Engineer: The target is thioredoxin domain-containing protein 17: MVIKHHVEGYDNFRKFIDKFDSKGQVVHVYFCGSKLENGESWCDDCERAKPVIQQELEKADPNSHFVYVEVGDRPTWKDPNCPFRKDPKTKLMVLPTIVRWKCPQRLEGEQCEKPELVNMLFSEED

The starting nanobody, numbered sequentially along the chain, is: QVQLVETGGGLVQAGGSLRLSCAASGRTASRDSIAWFRQAPGTEREFVALINYRGSTLYADSVKGRFVISRDNDKNMAYLQMNSLKSEDTAIYYCGALAVSYVAPDYVGKFVDYWGQGTQVTVSS

In silico complex, binder last:
């Protein structure tokens, strides 16, 4: 089972990721629309990707880190000035997005719903 | 900006129970997670338990099944119910507040933004 972390909002994400020391282990960051009161994301695509990501995480390197990030509510995300869209280290265009942190590998939108692509990302060697 | 005050420490016999409280003053509507740590003389602070604002919990292996963390968001309080106490539970217990919803146990201490001053728990045999 991978080492899991959970962060909500851009400022908290930056505080977390800037101080986080993976000790040389791979870090994947999953960006998703924030949860509503019912516990589900406002982002339908994120909800479709969730079971696929959970399934493939069980096969991933147990020493790797998985950081689940709630980017904010729908109005926050839809604002073209959303900091997750502007930050050169995230430059998000779509939700969900999974990145290998500090690496060019990423999956966007519907790619996160495809088990073979998610497995390839989690299994890829440096 | 925010102060955390622990209460409820004291002397208790092995096998006994104590309930610690962590009161936050000056903070409202925070989505902070609350964590308990402990420190015995000559050691570093050790993670004990964490609860996020939605009530999800995390425990150190050494206290699982004996300690229960809870919170009352309306009162800005967090609690640590300590049961079946052992002499090795003797320590100063600190509560801390952190902005992340959850991090793995080994990482919790690095992300605490505010610490309380601590409360002594002494378990006699």
């Amino acid at each position: 089972m991978v080492i899991k972390h959970h962060v909500e909002g851009y400022d908290n994400f930056r505080k977390f990721i800037d101080k986080f020391d993976s000790k040389g282990q791979v870090v994947h960051v999953y960006f998703c629309g924030s949860k509503l009161e019912n516990g589900e994301s406002w982002c339908d695509d994120c909800e479709r990707a969730k079971p696929v990501i959970q399934q493939e995480l069980e096969k991933a390197d147990p020493n790797s880190h998985f950081v689940y990030v709630e980017v904010g509510d729908r109005p926050t995300w839809k604002d073209p000035n959303c900091p997750f869209r502007k930050d050169p280290k995230t430059k998000l265009m779509v939700l969900p997005t999974i990145v290998r942190w500090k690496c060019p590998q990423r999956l966007e939108g519907e790619q996160c719903e495809k088990p073979e692509l998610v497995n390839m990302l989690f299994s890829e060697e440096d | 900006q925010v102060q955390l005050v622990e209460t409820g420490g004291g002397l208790v016999q092995a096998g006994g129970s104590l309930r610690l409280s962590c009161a936050a003053s000056g903070r409202t509507a925070s989505r902070d997670s609350i964590a308990w740590f402990r420190q015995a003389p000559g050691t570093e602070r050790e993670f004990v338990a964490l609860i996020n604002y939605r009530g999800s919990t995390l425990y150190a292996d050494s206290v699982k099944g004996r300690f229960v963390i809870s919170r009352d968001n309306d009162k800005n309080m967090a609690y640590l119910q300590m049961n079946s106490l052992k002499s090795e539970d003797t320590a100063i217990y600190y509560c801390g507040a952190l902005a992340v919803s959850y991090v793995a146990p080994d990482y919790v201490g690095k992300f605490v933004d505010y610490w309380g001053q601590g409360t002594q728990v002494t378990v006699s045999s």

Where does it sit?

Analyst: Its CDR3 runs along the target's K4–H6 strand and covers F16, K19 and F20, while CDR1 and CDR2 meet the acidic target residues E8 and E70. Every structure and outcome here is a computed prediction, with nothing measured. Each candidate is compared with the parent, the best design so far.

Engineer: Take V103→F with F111→D in the binder's CDR3. V103 rests against the target's H5 and F16, and F111 against F16, K19 and F20.

Analyst: This candidate is far inferior by the score, and its placement is uncertain. A charge on a hydrophobic patch and extra bulk at 103 could each be responsible.

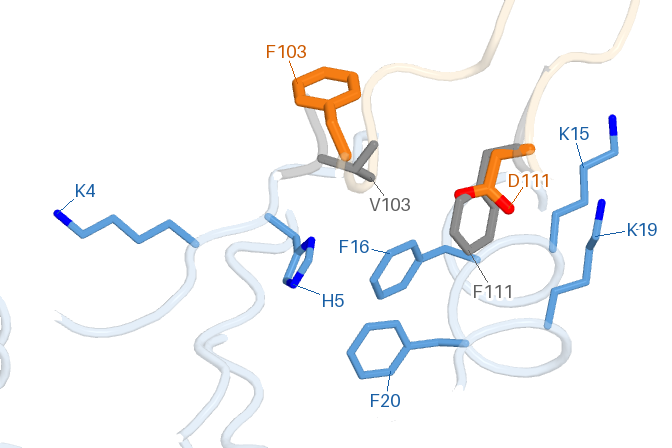
V103→F and F111→D overlaid on the parent's pose near H5, F16, K19 and F20, with old side chains gray, new ones orange and target residues blue. These views use one predicted model apiece and draw its polar contacts as dashes; a bond that most other predictions lack is treated as absent in the text.

Engineer: What about S101→L with A104→I? S101 pairs backbone to backbone with the target's H6, and A104's backbone hydrogen-bonds to H5.

Analyst: The pair is superior by the score and becomes the parent. L101 keeps the H6 pairing, and I104 trades the H5 bond for contact with the target's I3. Added hydrophobic contact may outweigh a few lost interactions, though neither mutation is isolated.

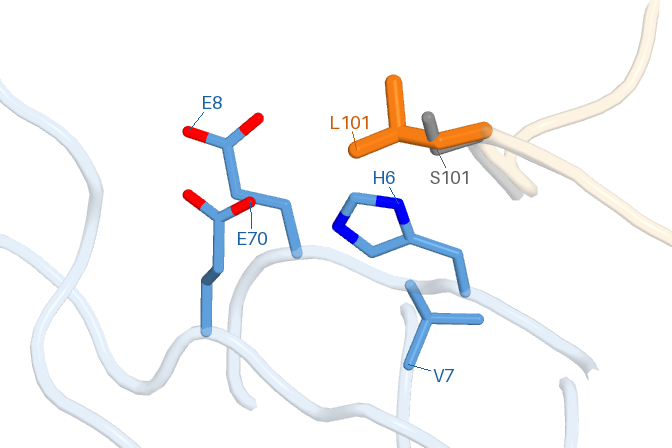
S101→L beside the target's H6, V7, E8 and E70.

Engineer: And Y53→R with F111→W? Y53, in CDR2, hydrogen-bonds to the target's E8, and F111 covers the F16 and F20 patch.

Analyst: By the score it is far inferior, with no dependable binding mode. Tryptophan may be too large for the patch, but arginine could share the blame.

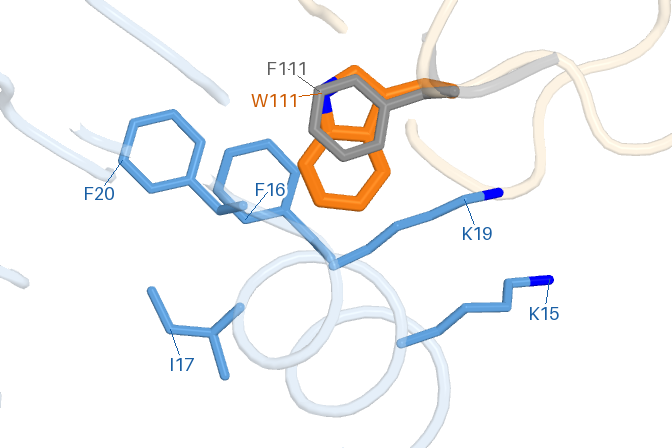
F111→W superimposed on the parent's pose near the target's F16, K19 and F20.

Engineer: How does I104→Y fare alone? The isoleucine leans on the target's I3.

Analyst: It is far superior by the score, so it carries forward. Y104 keeps the I3 contact and adds a backbone hydrogen bond with the target's K4, while the binder's K110 gains a bond to K19. Longer pairing along the strand probably explains the gain.

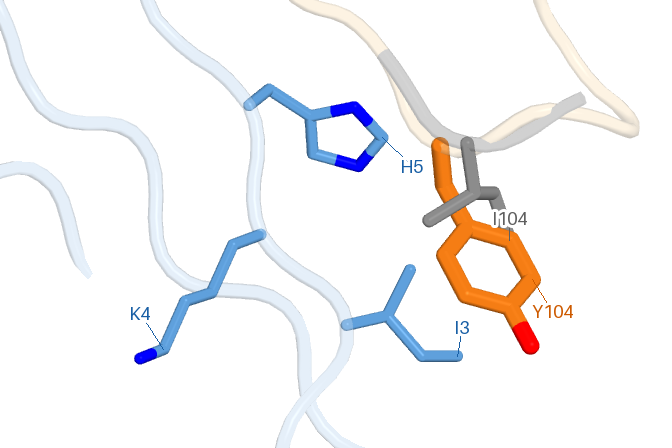
I104→Y next to the target's I3, K4 and H5.

Engineer: Consider Y53→T with V103→Q. Y53 bonds to the target's E8, and V103 touches F16.

Analyst: The score puts it far inferior to the parent, and the pose is unreliable. Threonine may not reach E8, and glutamine brings a polar group to an aromatic surface. Either might matter.

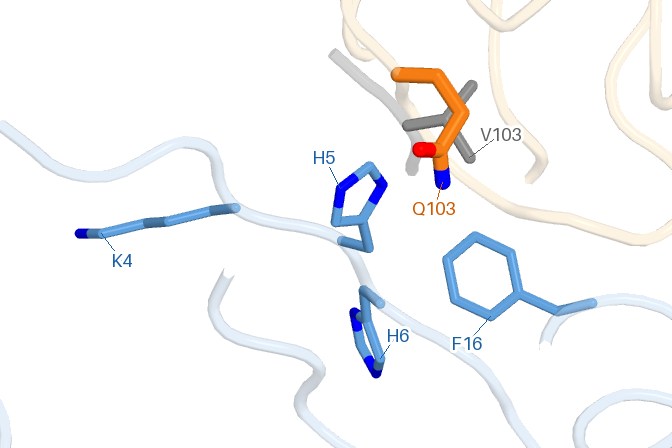
V103→Q near the target's H5 and F16.

Engineer: What of Y104→A with Y107→T? Y104 holds the target's I3 and K4, and Y107 lies against H5, F20 and H65.

Analyst: That one is inferior by the score. A104 only grazes the strand and lacks the K4 bond, while T107 just brushes H5. Losing the backbone bond and the ring's packing together is the likely cost.

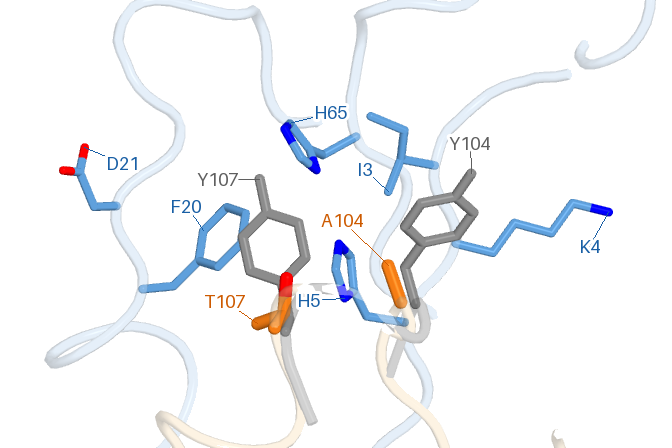
Y104→A and Y107→T among the target's I3, K4, H5, F20 and H65.

Engineer: And Y104→L by itself, at that same contact with I3 and K4?

Analyst: Leucine is far inferior by the score. It still touches I3, but the K4 backbone bond disappears, as does K110's bond to K19. Hydrophobic contact with I3 apparently cannot replace strand pairing.

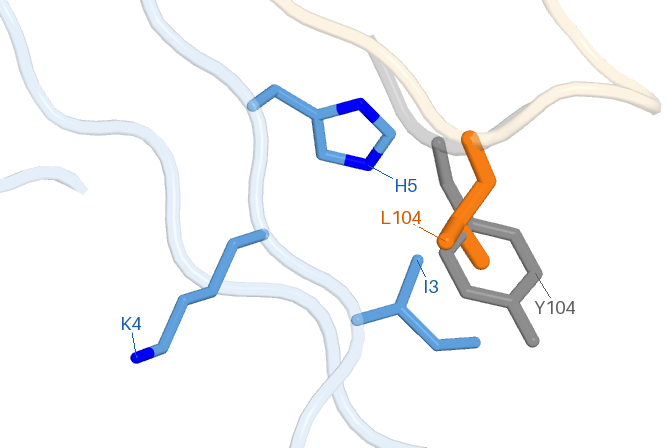
Y104→L beside the target's I3, K4 and H5.

Engineer: Now S33→T with Y104→G. S33, in CDR1, has no lasting target contact, while Y104 meets I3 and bonds to K4.

Analyst: Superior by the score, this becomes the parent. G104 gives up I3 but keeps the K4 bond and adds one from its backbone to H5, and Y107 gains a bond to the target's D21 backbone. Glycine's flexibility plausibly lets the loop settle against the strand. T33 still makes no steady contact, though an indirect contribution remains possible.

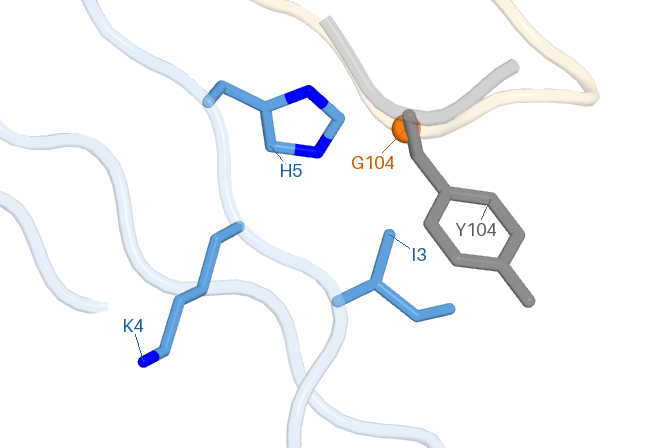
Y104→G alongside the target's I3, K4 and H5.

Engineer: What happens with Y53→R and A99→T? Y53 bonds to the target's E8, and A99, in CDR3, only skims N12.

Analyst: The candidate comes out inferior by the score. T99 hydrogen-bonds to N12 and K15, and R53 forms a salt bridge with E8, but the binder's R31 and L101 lose their E8 contacts. The new arginine may simply displace existing partners.

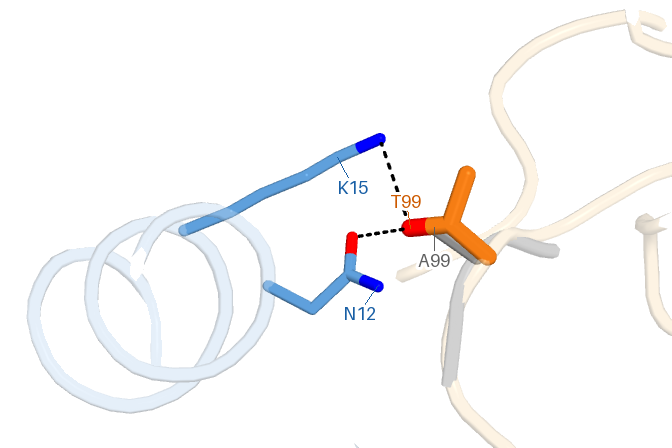
A99→T facing the target's N12 and K15.

Engineer: How about R54→Y with G104→Y? R54, in CDR2, forms salt bridges with the target's E8 and E70, close to the like-charged K35. G104 bonds to K4 and H5.

Analyst: By the score, far inferior. Y54 manages only a hydrogen bond to E8, and R31 and Y53 lose their bonds to it. Y104 touches I3, this time without the K4 pairing. Since tyrosine serves well at 104 in an earlier parent, the disrupted charge network is a likely contributor.

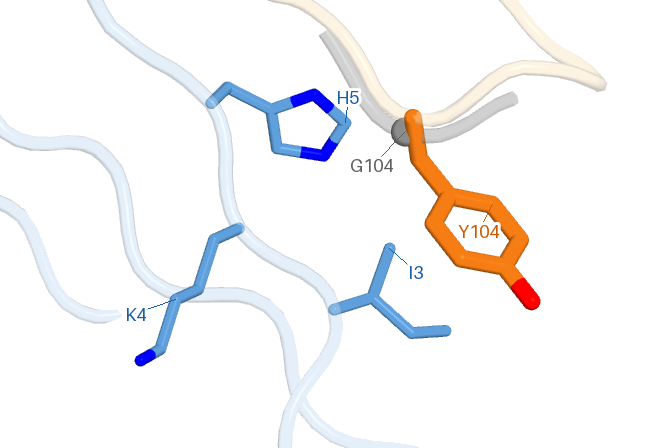
G104→Y by the target's I3, K4 and H5.

Engineer: Take V103→Y with F111→L. V103 contacts the target's H5 and F16, and F111 contacts F16, K19 and F20.

Analyst: This is far inferior by the score, and no trustworthy pose emerges. Tyrosine may crowd the valine's space, or leucine may cover the patch less well than a flat ring.

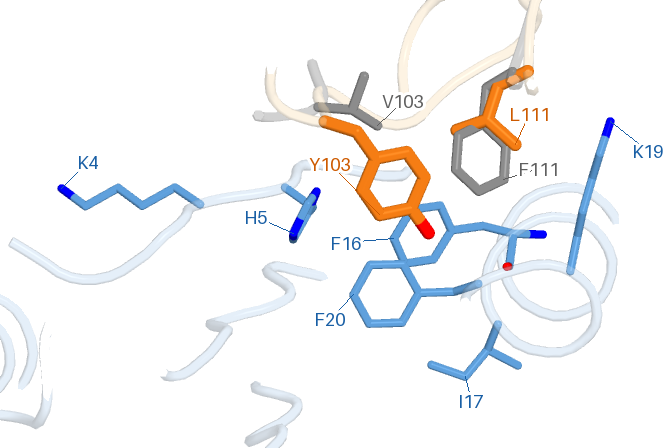
V103→Y and F111→L laid over the parent's pose near the target's H5, F16, K19 and F20.

Engineer: And V100→Y? That CDR3 valine sits against the target's V7 and F16.

Analyst: The score is about level, so the parent stays. Y100 keeps both contacts and reaches N12 and K15, but V103 loses H5 and Y107 loses its D21 bond. There seems to be room for a ring, with gains and losses cancelling.

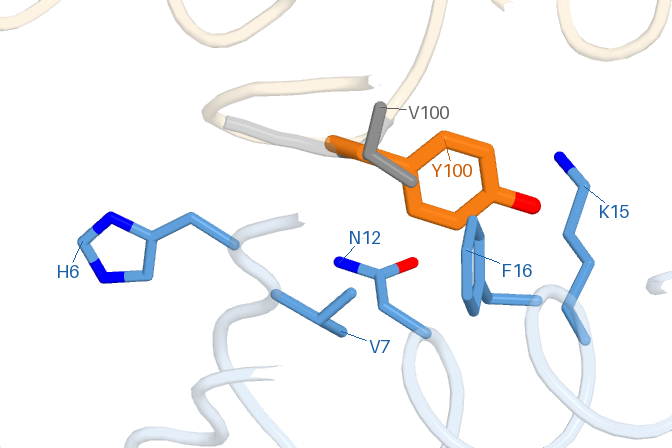
V100→Y amid the target's V7, N12, K15 and F16.

Engineer: What about R54→K with A99→Y? R54 bridges to the target's E8 and E70, and A99 hardly reaches N12.

Analyst: It roughly ties by the score and is not kept. K54 preserves both salt bridges, suggesting that positive charge is what counts there. Y99 lies against N12, K15 and F16 and bonds to F16's backbone, with no evident net benefit.

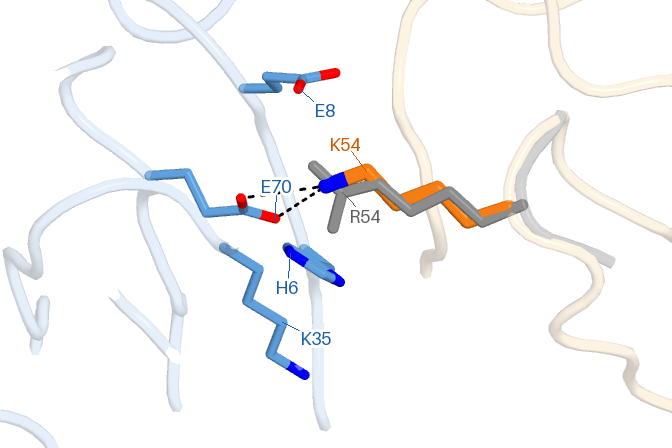
R54→K near the target's E8, K35 and E70.

Engineer: Consider R31→S with Y53→W. R31, in CDR1, has a salt bridge to the target's E8, and Y53 a hydrogen bond to it.

Analyst: Together they are inferior by the score. S31 makes no steady contact, W53 scarcely meets E8, and L101 loses it too. Stripping the glutamate of two polar partners probably accounts for the drop.

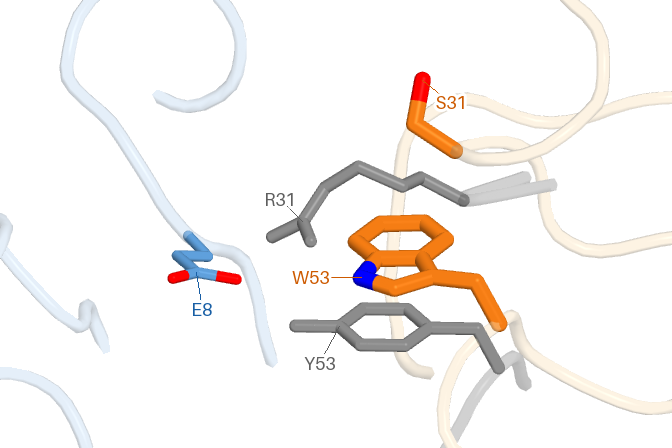
R31→S and Y53→W around the target's E8.

Engineer: How do A99→S and Y107→F compare? A99 skims the target's N12, and Y107 contacts H5, F20 and H65 and bonds to D21's backbone.

Analyst: The score is essentially unchanged, and the parent stands. F107 keeps the ring contacts without the D21 bond, while S99 bonds to K15. The ring seems to matter more than its hydroxyl, unless serine is compensating.

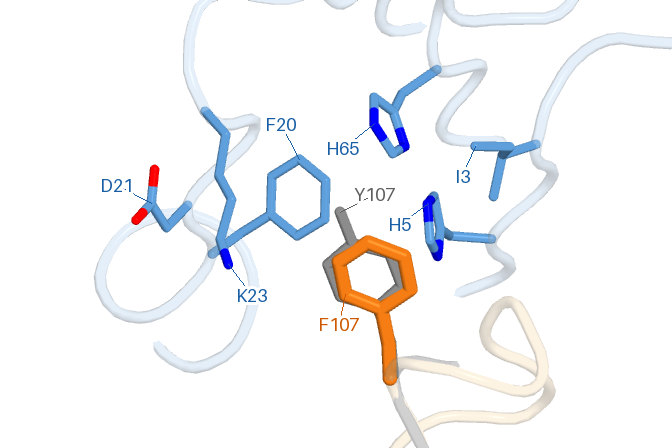
Y107→F against the target's H5, F20, D21 and H65.

Engineer: And Y53→R alone, replacing the tyrosine that bonds to the target's E8?

Analyst: It is inferior by the score. R53 gains the salt bridge, and again R31 and L101 lose E8. With the mutation isolated, competition for a glutamate already served by R31 and R54 is the likely reason.

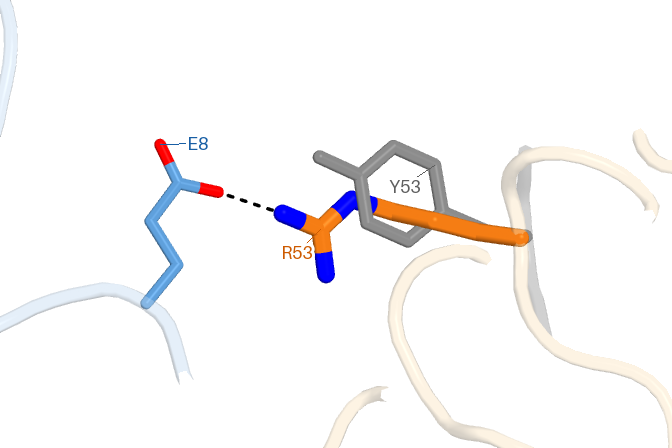
Y53→R beside the target's E8.

Engineer: What of L101→M? L101 pairs with the backbone of the target's H6 and touches H6 and E8.

Analyst: The two are about even by the score, so leucine stays. M101 keeps those contacts and adds V7. The backbone pairing survives with serine, leucine and methionine, which may explain the position's tolerance.

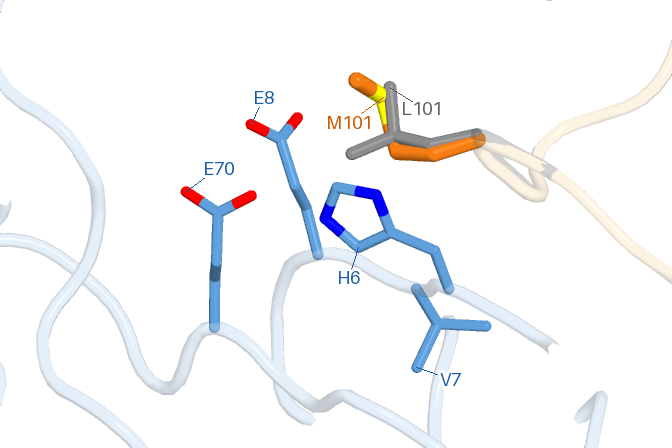
L101→M near the target's H6, V7 and E8.

Engineer: Which design is best overall?

Analyst: The one carrying S33→T, S101→L and A104→G. It is far superior to the start by the score, with a confidently predicted interface. Its sequence is: QVQLVETGGGLVQAGGSLRLSCAASGRTASRDTIAWFRQAPGTEREFVALINYRGSTLYADSVKGRFVISRDNDKNMAYLQMNSLKSEDTAIYYCGALAVLYVGPDYVGKFVDYWGQGTQVTVSS

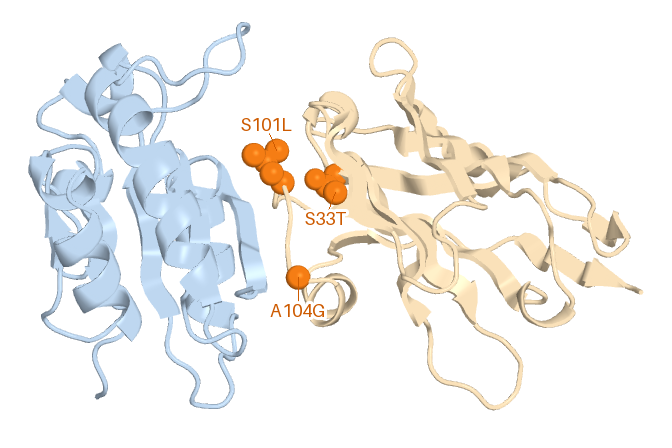
The final complex, with the target pale blue, the binder pale orange and side chains that differ from the start as orange spheres.

Engineer: So what does this target want from a binder?

Analyst: The predictions favor a CDR3 that pairs with the target's strand, binder positions 101 and 102 with H6, and 104 with K4. Glycine at 104 is favored and tyrosine can also make that bond, whereas leucine and isoleucine touch I3 without it. Leucine or methionine suits 101.

Over the target's H5, F16 and F20, they favor a compact valine at 103, an aromatic ring at 107 and phenylalanine at 111. Every candidate changing 103 or 111 loses a reliable pose, though always with two mutations at once, so both are best left alone. The binder's K110 and D113 add polar contacts with the target's K19 and K15.

Around the target's E8 and E70, the favored arrangement is arginine at 31, a neutral hydrogen-bonding tyrosine at 53, and arginine or lysine at 54. Avoid removing those charges or adding another arginine at 53. Extra contacts from 99 and 100 bring no predicted gain, so the backbone pairing, the hydrophobic patch and the E8 network come first.